The target is a BrnT family toxin from a Candidatus Aminicenantes bacterium.

Target sequence: MKKVRFEWNKRKDLANFRNHGVAFDEAKTVFYDENAIEFYDEDHSLKEVRFLMIGLSSKLRILLVSYTVMEGKDEDIIRIISCRKATKNEQKIYFERLI

Starting binder sequence: NNKFEFGEDFTEEEFSEQLEEIKREYEKQKEELRKEIREVERKLERKDISEEERKELEEKLEELRVKLFFVRRKETKEGRELQEAYLEAQKQ

Structure prediction before any mutation:
Amino acid sequence: MKKVRFEWNKRKDLANFRNHGVAFDEAKTVFYDENAIEFYDEDHSLKEVRFLMIGLSSKLRILLVSYTVMEGKDEDIIRIISCRKATKNEQKIYFERLI
Amino acid sequence: NNKFEFGEDFTEEEFSEQLEEIKREYEKQKEELRKEIREVERKLERKDISEEERKELEEKLEELRVKLFFVRRKETKEGRELQEAYLEAQKQ
Repeated sequence: MKKVRFEWNKRKDLANFRNHGVAFDEAKTVFYDENAIEFYDEDHSLKEVRFLMIGLSSKLRILLVSYTVMEGKDEDIIRIISCRKATKNEQKIYFERLI
Repeated sequence: NNKFEFGEDFTEEEFSEQLEEIKREYEKQKEELRKEIREVERKLERKDISEEERKELEEKLEELRVKLFFVRRKETKEGRELQEAYLEAQKQ
């Protein structure tokens, strides 16, 4: 399989932590959750396809993560754009899919 | 281009059988990755590894976890494509 990695803008990471209390290092761990749910983000997909993920982080809280996926010849990259704690309704979606 | 082929009277049983085949194929790939992840996690629990070894193992672990994510994503995509084909066949 190709090489894979995460990337993000450091300024956005710092701003996201300041504004939402979630660091991108935590947000990436949502991708390790096999029960996480991916959605296509129609509202923000202009030139690149954007996705949203609801999942459990390493700090045991449910997050909503906004990201893109860049597939290349030599590597695939997940770029984290923003993240926040899931709302009560989003958490309900996550837990209802676990049954 | 639907990669799944059904007869004119695509049944719920045919859908279920093909879905199970998709799950079986991807489960093999996922379990191989989970085994590798567990092996790396076991090595990371050792107290005698150097800082350089720890960094290498952590990079490997992240790579394996991201690969598992892409396998899960592909499985979901194929399952959705199969369901769409099933629903389209029912319109006939």

All structures and outcomes described here are computed predictions, and none comes from an experiment.

## Candidate 1

How would you characterise the impact of the binder mutations R65Q, V66L and R73H on the bound state?

The bound state is predicted to be stabilised. All three sit in the binder's second helix. Q65 stays against target Y32 and adds a hydrogen bond to target E34, while the longer L66 reaches Y32 as well as target V4 and F6. H73 trades arginine's salt bridge with target E38 for a hydrogen bond and still lies against target F51 and V69.

The pose also shifts. Binder E62 loses target F6 and K28, the salt bridge to target E34 passes from binder R34 to R38, and binder I37 and E41 move close to E34. No single mutation can take the credit, and all three carry forward as the reference, the best design so far.

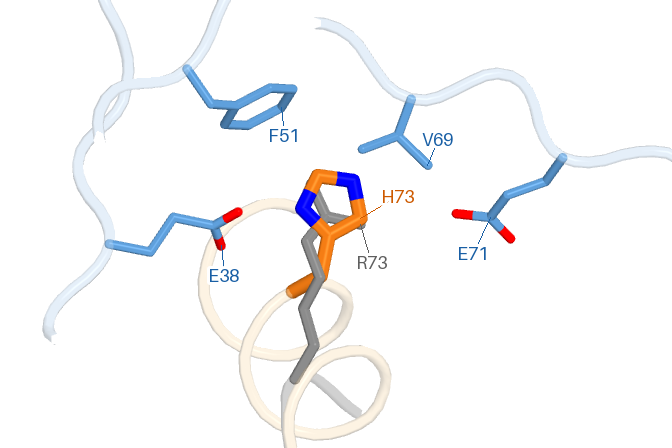
R73H beside target E38, F51, V69 and E71, with the old side chain in gray, the new one in orange and target residues in blue. In every panel, a dashed line is a polar contact in that particular model; the text counts only contacts that most of the models share.

## Candidate 2

If R80H went into the binder, would the complex be more or less stable?

More stable, the prediction says. Further along the second helix, R80 rests on target Y40 and forms a salt bridge with target E42. Histidine keeps the Y40 contact and hydrogen-bonds to E42 instead, and binder T76 now meets Y40 too. A compact polar ring may fit beside the tyrosine better than a long, flexible arginine. H80 joins the reference.

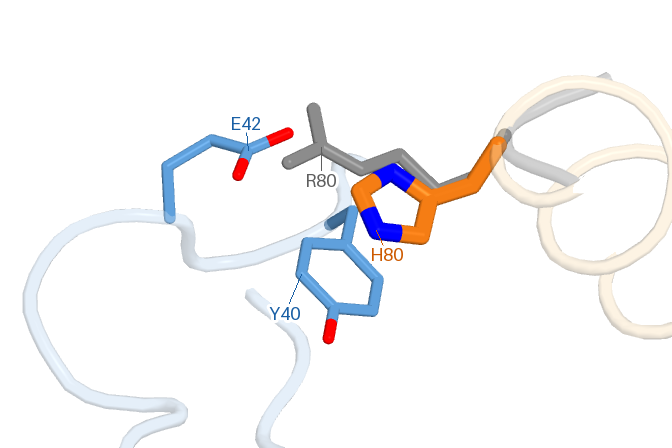
R80H with target Y40 and E42.

## Candidate 3

What consequence do F69L and F70W have for binding to the target?

Predicted binding becomes much weaker. In the second helix, F69 occupies a hydrophobic patch made of target F31, M53, Y67, V69 and I78, of which leucine retains only F31. Next door, F70 touches target M1, V4, D76 and I78, whereas tryptophan meets V69 and D76. Underfilling one site while putting a larger ring in the other probably spoils the fit, though the two effects cannot be separated. The reference stands.

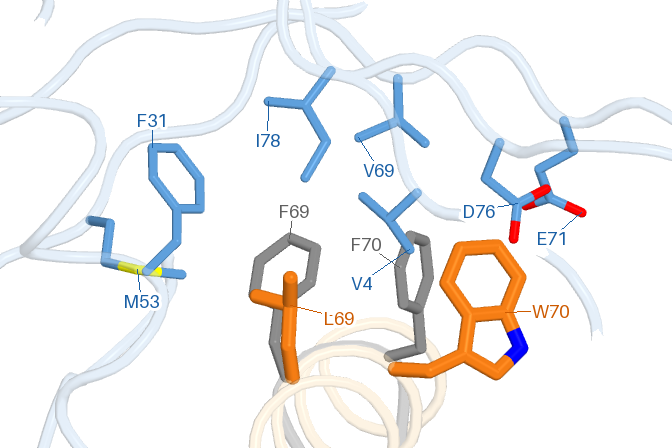
F69L and F70W among target V4, F31, M53, V69, D76 and I78.

## Candidate 4

What do F70E and K77L do to the strength of the complex?

They are predicted to weaken it. E70 loses target M1 and I78 and brings a negative charge close to target D76. L77, also in the second helix, stays against target F51 but cannot form lysine's salt bridge with target E71. Lost hydrophobic contact and poorer charge pairing could both contribute. Neither mutation is kept.

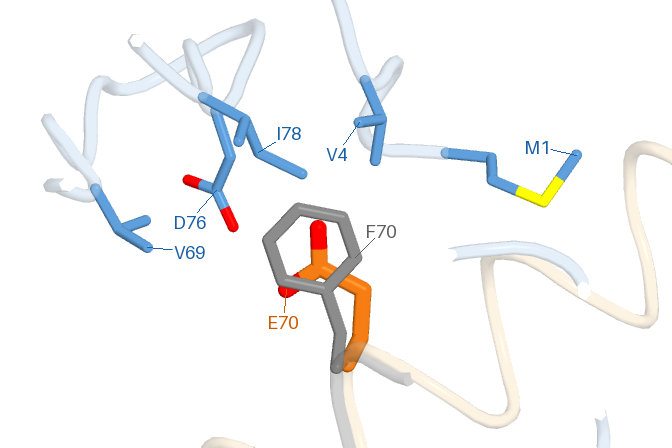
F70E near target M1, V4, D76 and I78.

## Candidate 5

How do F6I, F70R and H73R affect the bound state?

It is greatly destabilised in the prediction, and no reliable binding arrangement emerges, so there are no new contacts to read. Binder F6 lies in a loop with no lasting target contact, and arginine at 73 was compatible with the starting pose. That makes F70R, which puts a charge on a largely hydrophobic surface, a reasonable but unproven suspect. The reference is unchanged.

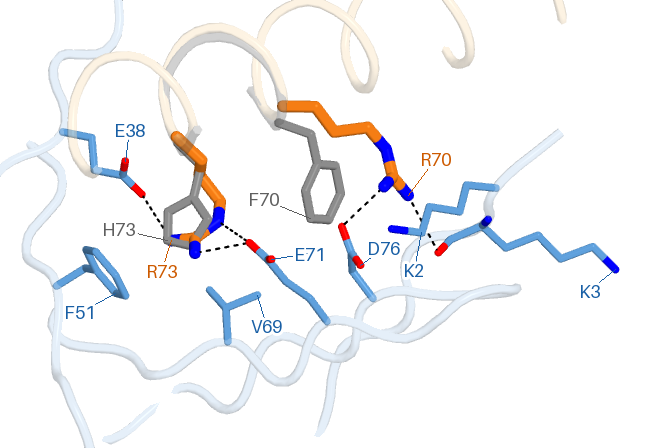
F70R and H73R with target E38, F51, V69, E71 and D76.

## Candidate 6

With E62K in the binder, would the complex be more or less stable?

It is predicted to be about equally stable. Glutamate and lysine both lie against target Y32 from this position in the second helix. Since reversing the charge matters so little, the contact probably relies on the carbon stem that both side chains offer. The reference keeps E62.

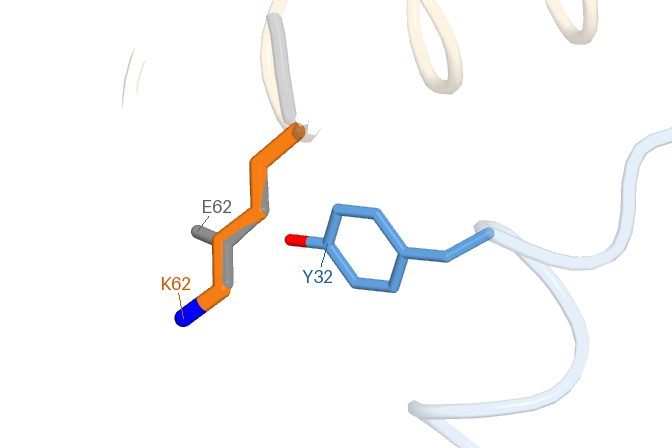
E62K beside target Y32.

## Candidate 7

What follows for binding from E25K, R46K and F70D?

Binding is expected to become weaker. Binder positions 25, in the first helix, and 46, in a loop, make no steady target contact before or after. The short D70 keeps target V4 but loses M1 and I78, and its charge sits near target D76. Binder R72 also loses a hydrogen bond to the backbone of target D33, and binder T76 leaves target F51. F70D is the likeliest cause, and none of the three is kept.

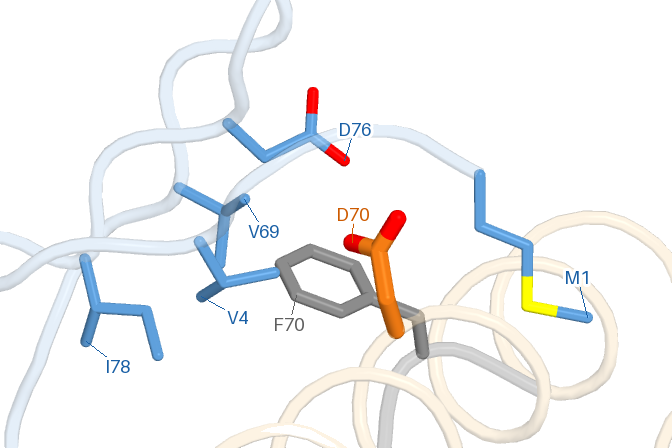
F70D near target M1, V4, D76 and I78.

## Candidate 8

What does K77T do to the strength of the complex?

Nothing notable is predicted. Threonine maintains the contact with target F51 and gives up the salt bridge to target E71, so that charge pair appears dispensable. In hindsight, this points to F70E as the larger problem in candidate 4, although leucine at 77 is not tested alone. K77 stays.

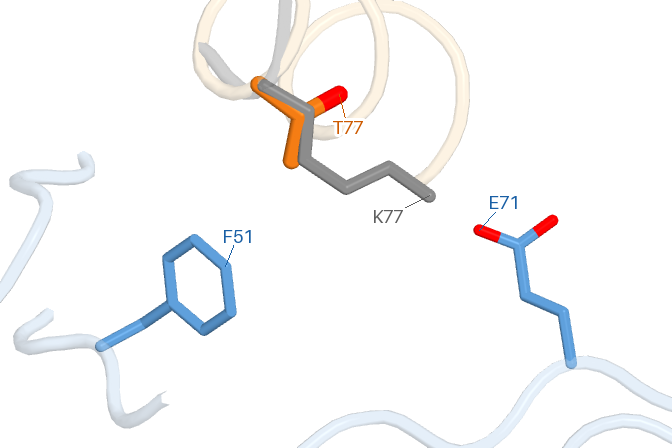
K77T with target F51 and E71.

## Candidate 9

How would you characterise the impact of E41K and L68V on the bound state?

The bound state is predicted to be stabilised. E41, in the binder's first helix, holds a negative charge near target E34, and lysine turns that repulsion into a salt bridge. V68, in the second helix, touches E34 just as leucine does. Binder R34 gains hydrogen bonds to the E34 backbone and to target N35, while binder F70 loses target I78. The charge reversal is the most natural explanation, but it is not isolated. Both mutations enter the reference.

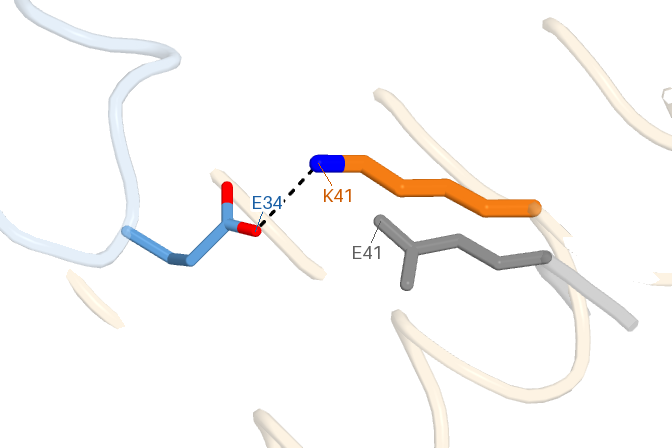
E41K beside target E34.

## Candidate 10

If R72F and H80Y went in, would the complex be more or less stable?

Less stable, by prediction. From the second helix, R72 hydrogen-bonds to the backbone of target D33, E34 and A36. Phenylalanine touches target A36, E38 and M53, but its ring cannot donate those bonds. Y80 hydrogen-bonds to target Y40 in place of E42, and binder R34 loses its bond to target N35. Losing the arginine's hold on the target loop is probably the main cost. The reference stands.

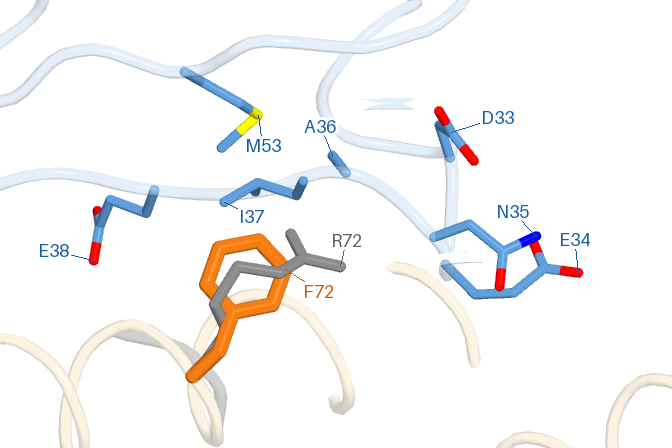
R72F against target D33 through E38 and M53.

## Candidate 11

What consequence do L66F, V68S and H80S have for binding?

Predicted binding becomes weaker. F66 adds target F6 to its contacts with V4 and Y32, but binder F70 loses V4. S68 only grazes target E34, and S80 keeps target Y40 without the hydrogen bond to E42. Binder R34 and Q65 also lose hydrogen bonds to E34. These scattered losses seem to outweigh the added aromatic contact, and all three mutations are dropped.

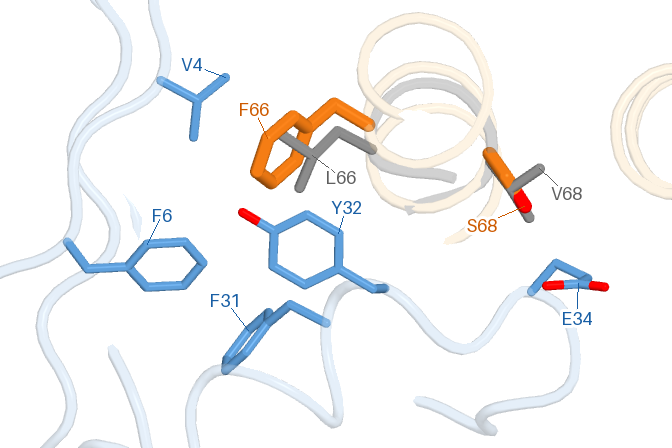
L66F and V68S with target V4, F6, Y32 and E34.

## Candidate 12

What does F70V do to the strength of the complex?

It weakens the modelled complex. F70 lies against target V4 and D76, whereas valine scarcely reaches V4, and binder F69 also loses target V69. This lone mutation suggests that being hydrophobic is not enough at position 70. The ring's reach seems to matter, and it may help seat its neighbour. F70 remains.

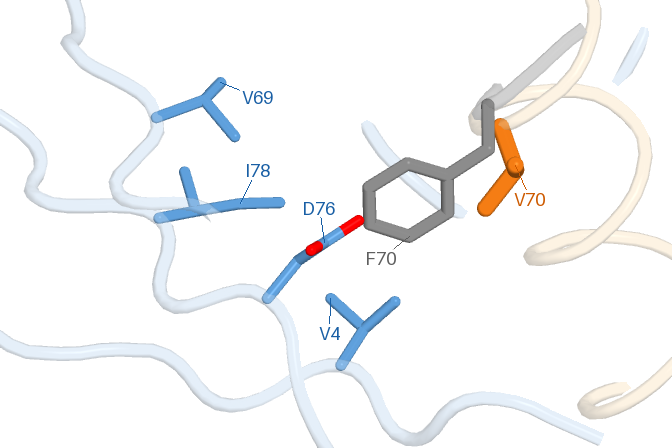
F70V near target V4, V69, D76 and I78.

## Candidate 13

What is the impact of E62Y, L66V and K77R on the bound state?

The prediction is that it is destabilised. Y62 keeps the contact with target Y32, and R77 preserves both the F51 contact and the E71 salt bridge on the target. Returning to valine at 66 gives up Y32, and binder F69 slips off target V69. The shorter side chain at 66 is a plausible cause, though the other mutations may contribute. The reference is unchanged.

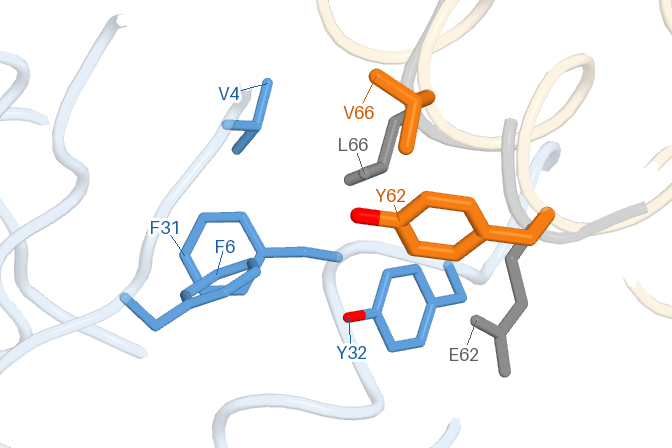
L66V and E62Y with target V4, F6, F31 and Y32.

## Candidate 14

Would L66W, F70V and T76V leave the complex more or less stable?

Less stable, as modelled. W66 exchanges target Y32 for I78, and V70 makes no lasting contact. V76, in the second helix, adds target F39 but lacks the hydroxyl with which threonine hydrogen-bonds to target E38. Binder R72 also loses its bonds to the backbone of target D33 and E34. Because F70V is unfavourable by itself, the other two mutations are hard to judge. None is kept.

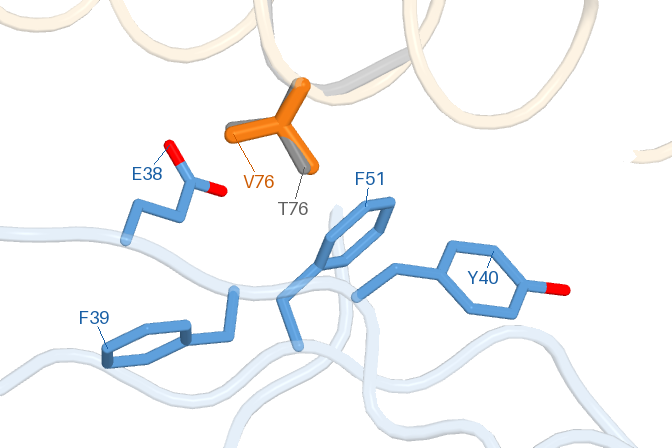
T76V with target E38, F39, Y40 and F51.

## Candidate 15

What happens to binding with F69M and F70L?

It is predicted to become weaker. M69 touches target V4 and I78 but leaves F31, M53, Y67 and V69. L70 keeps only V4, and binder L66 moves from target V4 to M1. Both replacements are hydrophobic, so the loss probably reflects shape, with flexible chains covering this surface less well than flat rings. Both phenylalanines stay.

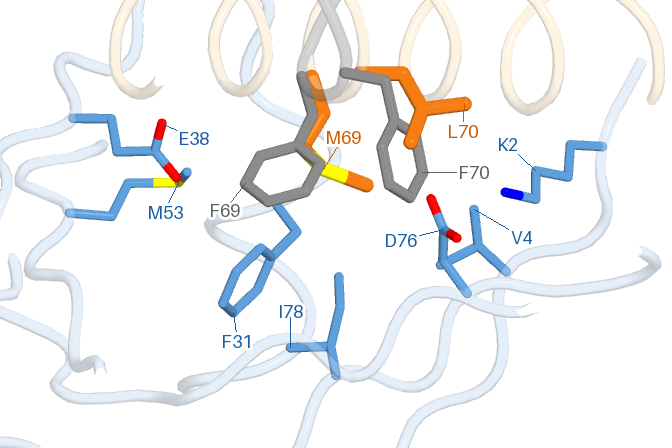
F69M and F70L among target V4, F31, M53, D76 and I78.

## Candidate 16

What do R72F, H80K and Q83H do to the strength of the complex?

They weaken it in the prediction. F72 again forfeits the backbone hydrogen bonds, and only brushes target A36, E38 and R97. K80 keeps target Y40 and forms a salt bridge with target E42, while H83, late in the second helix, loses glutamine's faint contact with E42. R72F is shared with candidate 10, which strengthens the case against it without isolating it. The reference stands.

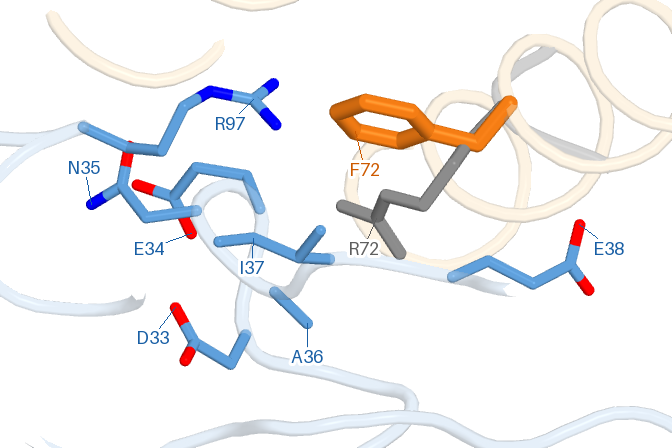
R72F with target D33 through E38 and R97.

## Candidate 17

How do R34D and F70L bear on the bound state?

They are predicted to destabilise it. In the first helix, binder R34 hydrogen-bonds to target N35 and the backbone of target E34. The short, acidic D34 loses both bonds and hardly reaches E34. L70 loses target D76, and binder F69, R72 and H80 give up contacts too. Either mutation could be responsible, and neither is kept.

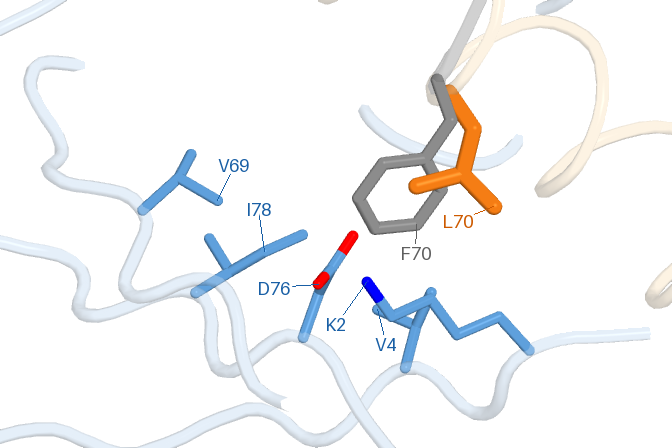
F70L near target V4, V69, D76 and I78.

## Candidate 18

If E62Q and Q83R went in, would the complex be more or less stable?

About equally stable, according to the prediction. Q62 still rests on target Y32, in keeping with that position's indifference to charge. R83 gains a salt bridge with target E42, while binder R34 loses its hydrogen bond to target N35. The changes may offset each other, or a charge pair at the edge of the interface may add little. The reference is retained.

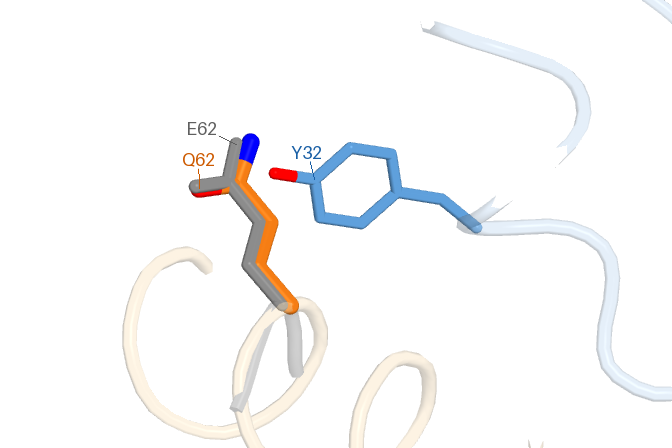
E62Q beside target Y32.

## The best design

Candidate 9 is the best overall, carrying E41K, R65Q, V66L, L68V, R73H and R80H. It is predicted to bind far better than the starting design, with a confidently modelled interface.

Final binder sequence: NNKFEFGEDFTEEEFSEQLEEIKREYEKQKEELRKEIREVKRKLERKDISEEERKELEEKLEELQLKVFFVRHKETKEGHELQEAYLEAQKQ

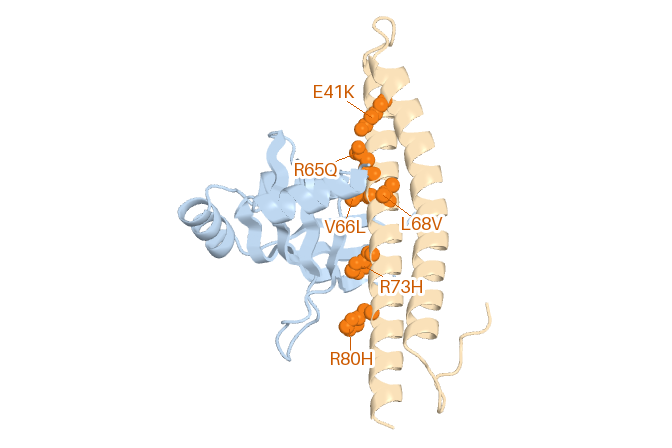
The whole final complex, with the target in pale blue, the binder in pale orange and side chains that differ from the start as orange spheres.

## What this target wants

The predictions favour a binder whose second helix presents two adjacent phenylalanines. F69 covers target F31, M53, Y67, V69 and I78, and F70 meets target V4 and D76. Every candidate that replaces either fares worse, whether with an aliphatic chain, a charge or tryptophan, though only F70V is tested alone. Beside them, leucine at 66 spans target V4 and Y32.

Around this core, the predictions favour hydrogen-bond donors and positive charge facing the target's acidic loop. Binder R72 holds the backbone of target D33, E34 and A36, while binder R34, K41 and Q65 gather around target E34. Further along, binder H73 and T76 bond to target E38, and histidine at 80 suits target Y40 and E42 better than arginine does.

Binder positions 62 and 77 tolerate some variation, and salt bridges from 77 or 83 bring no clear predicted gain. The changes to avoid are shrinking the aromatic pair, removing the hydrogen bonds of R72, and placing acidic side chains near target E34 or D76.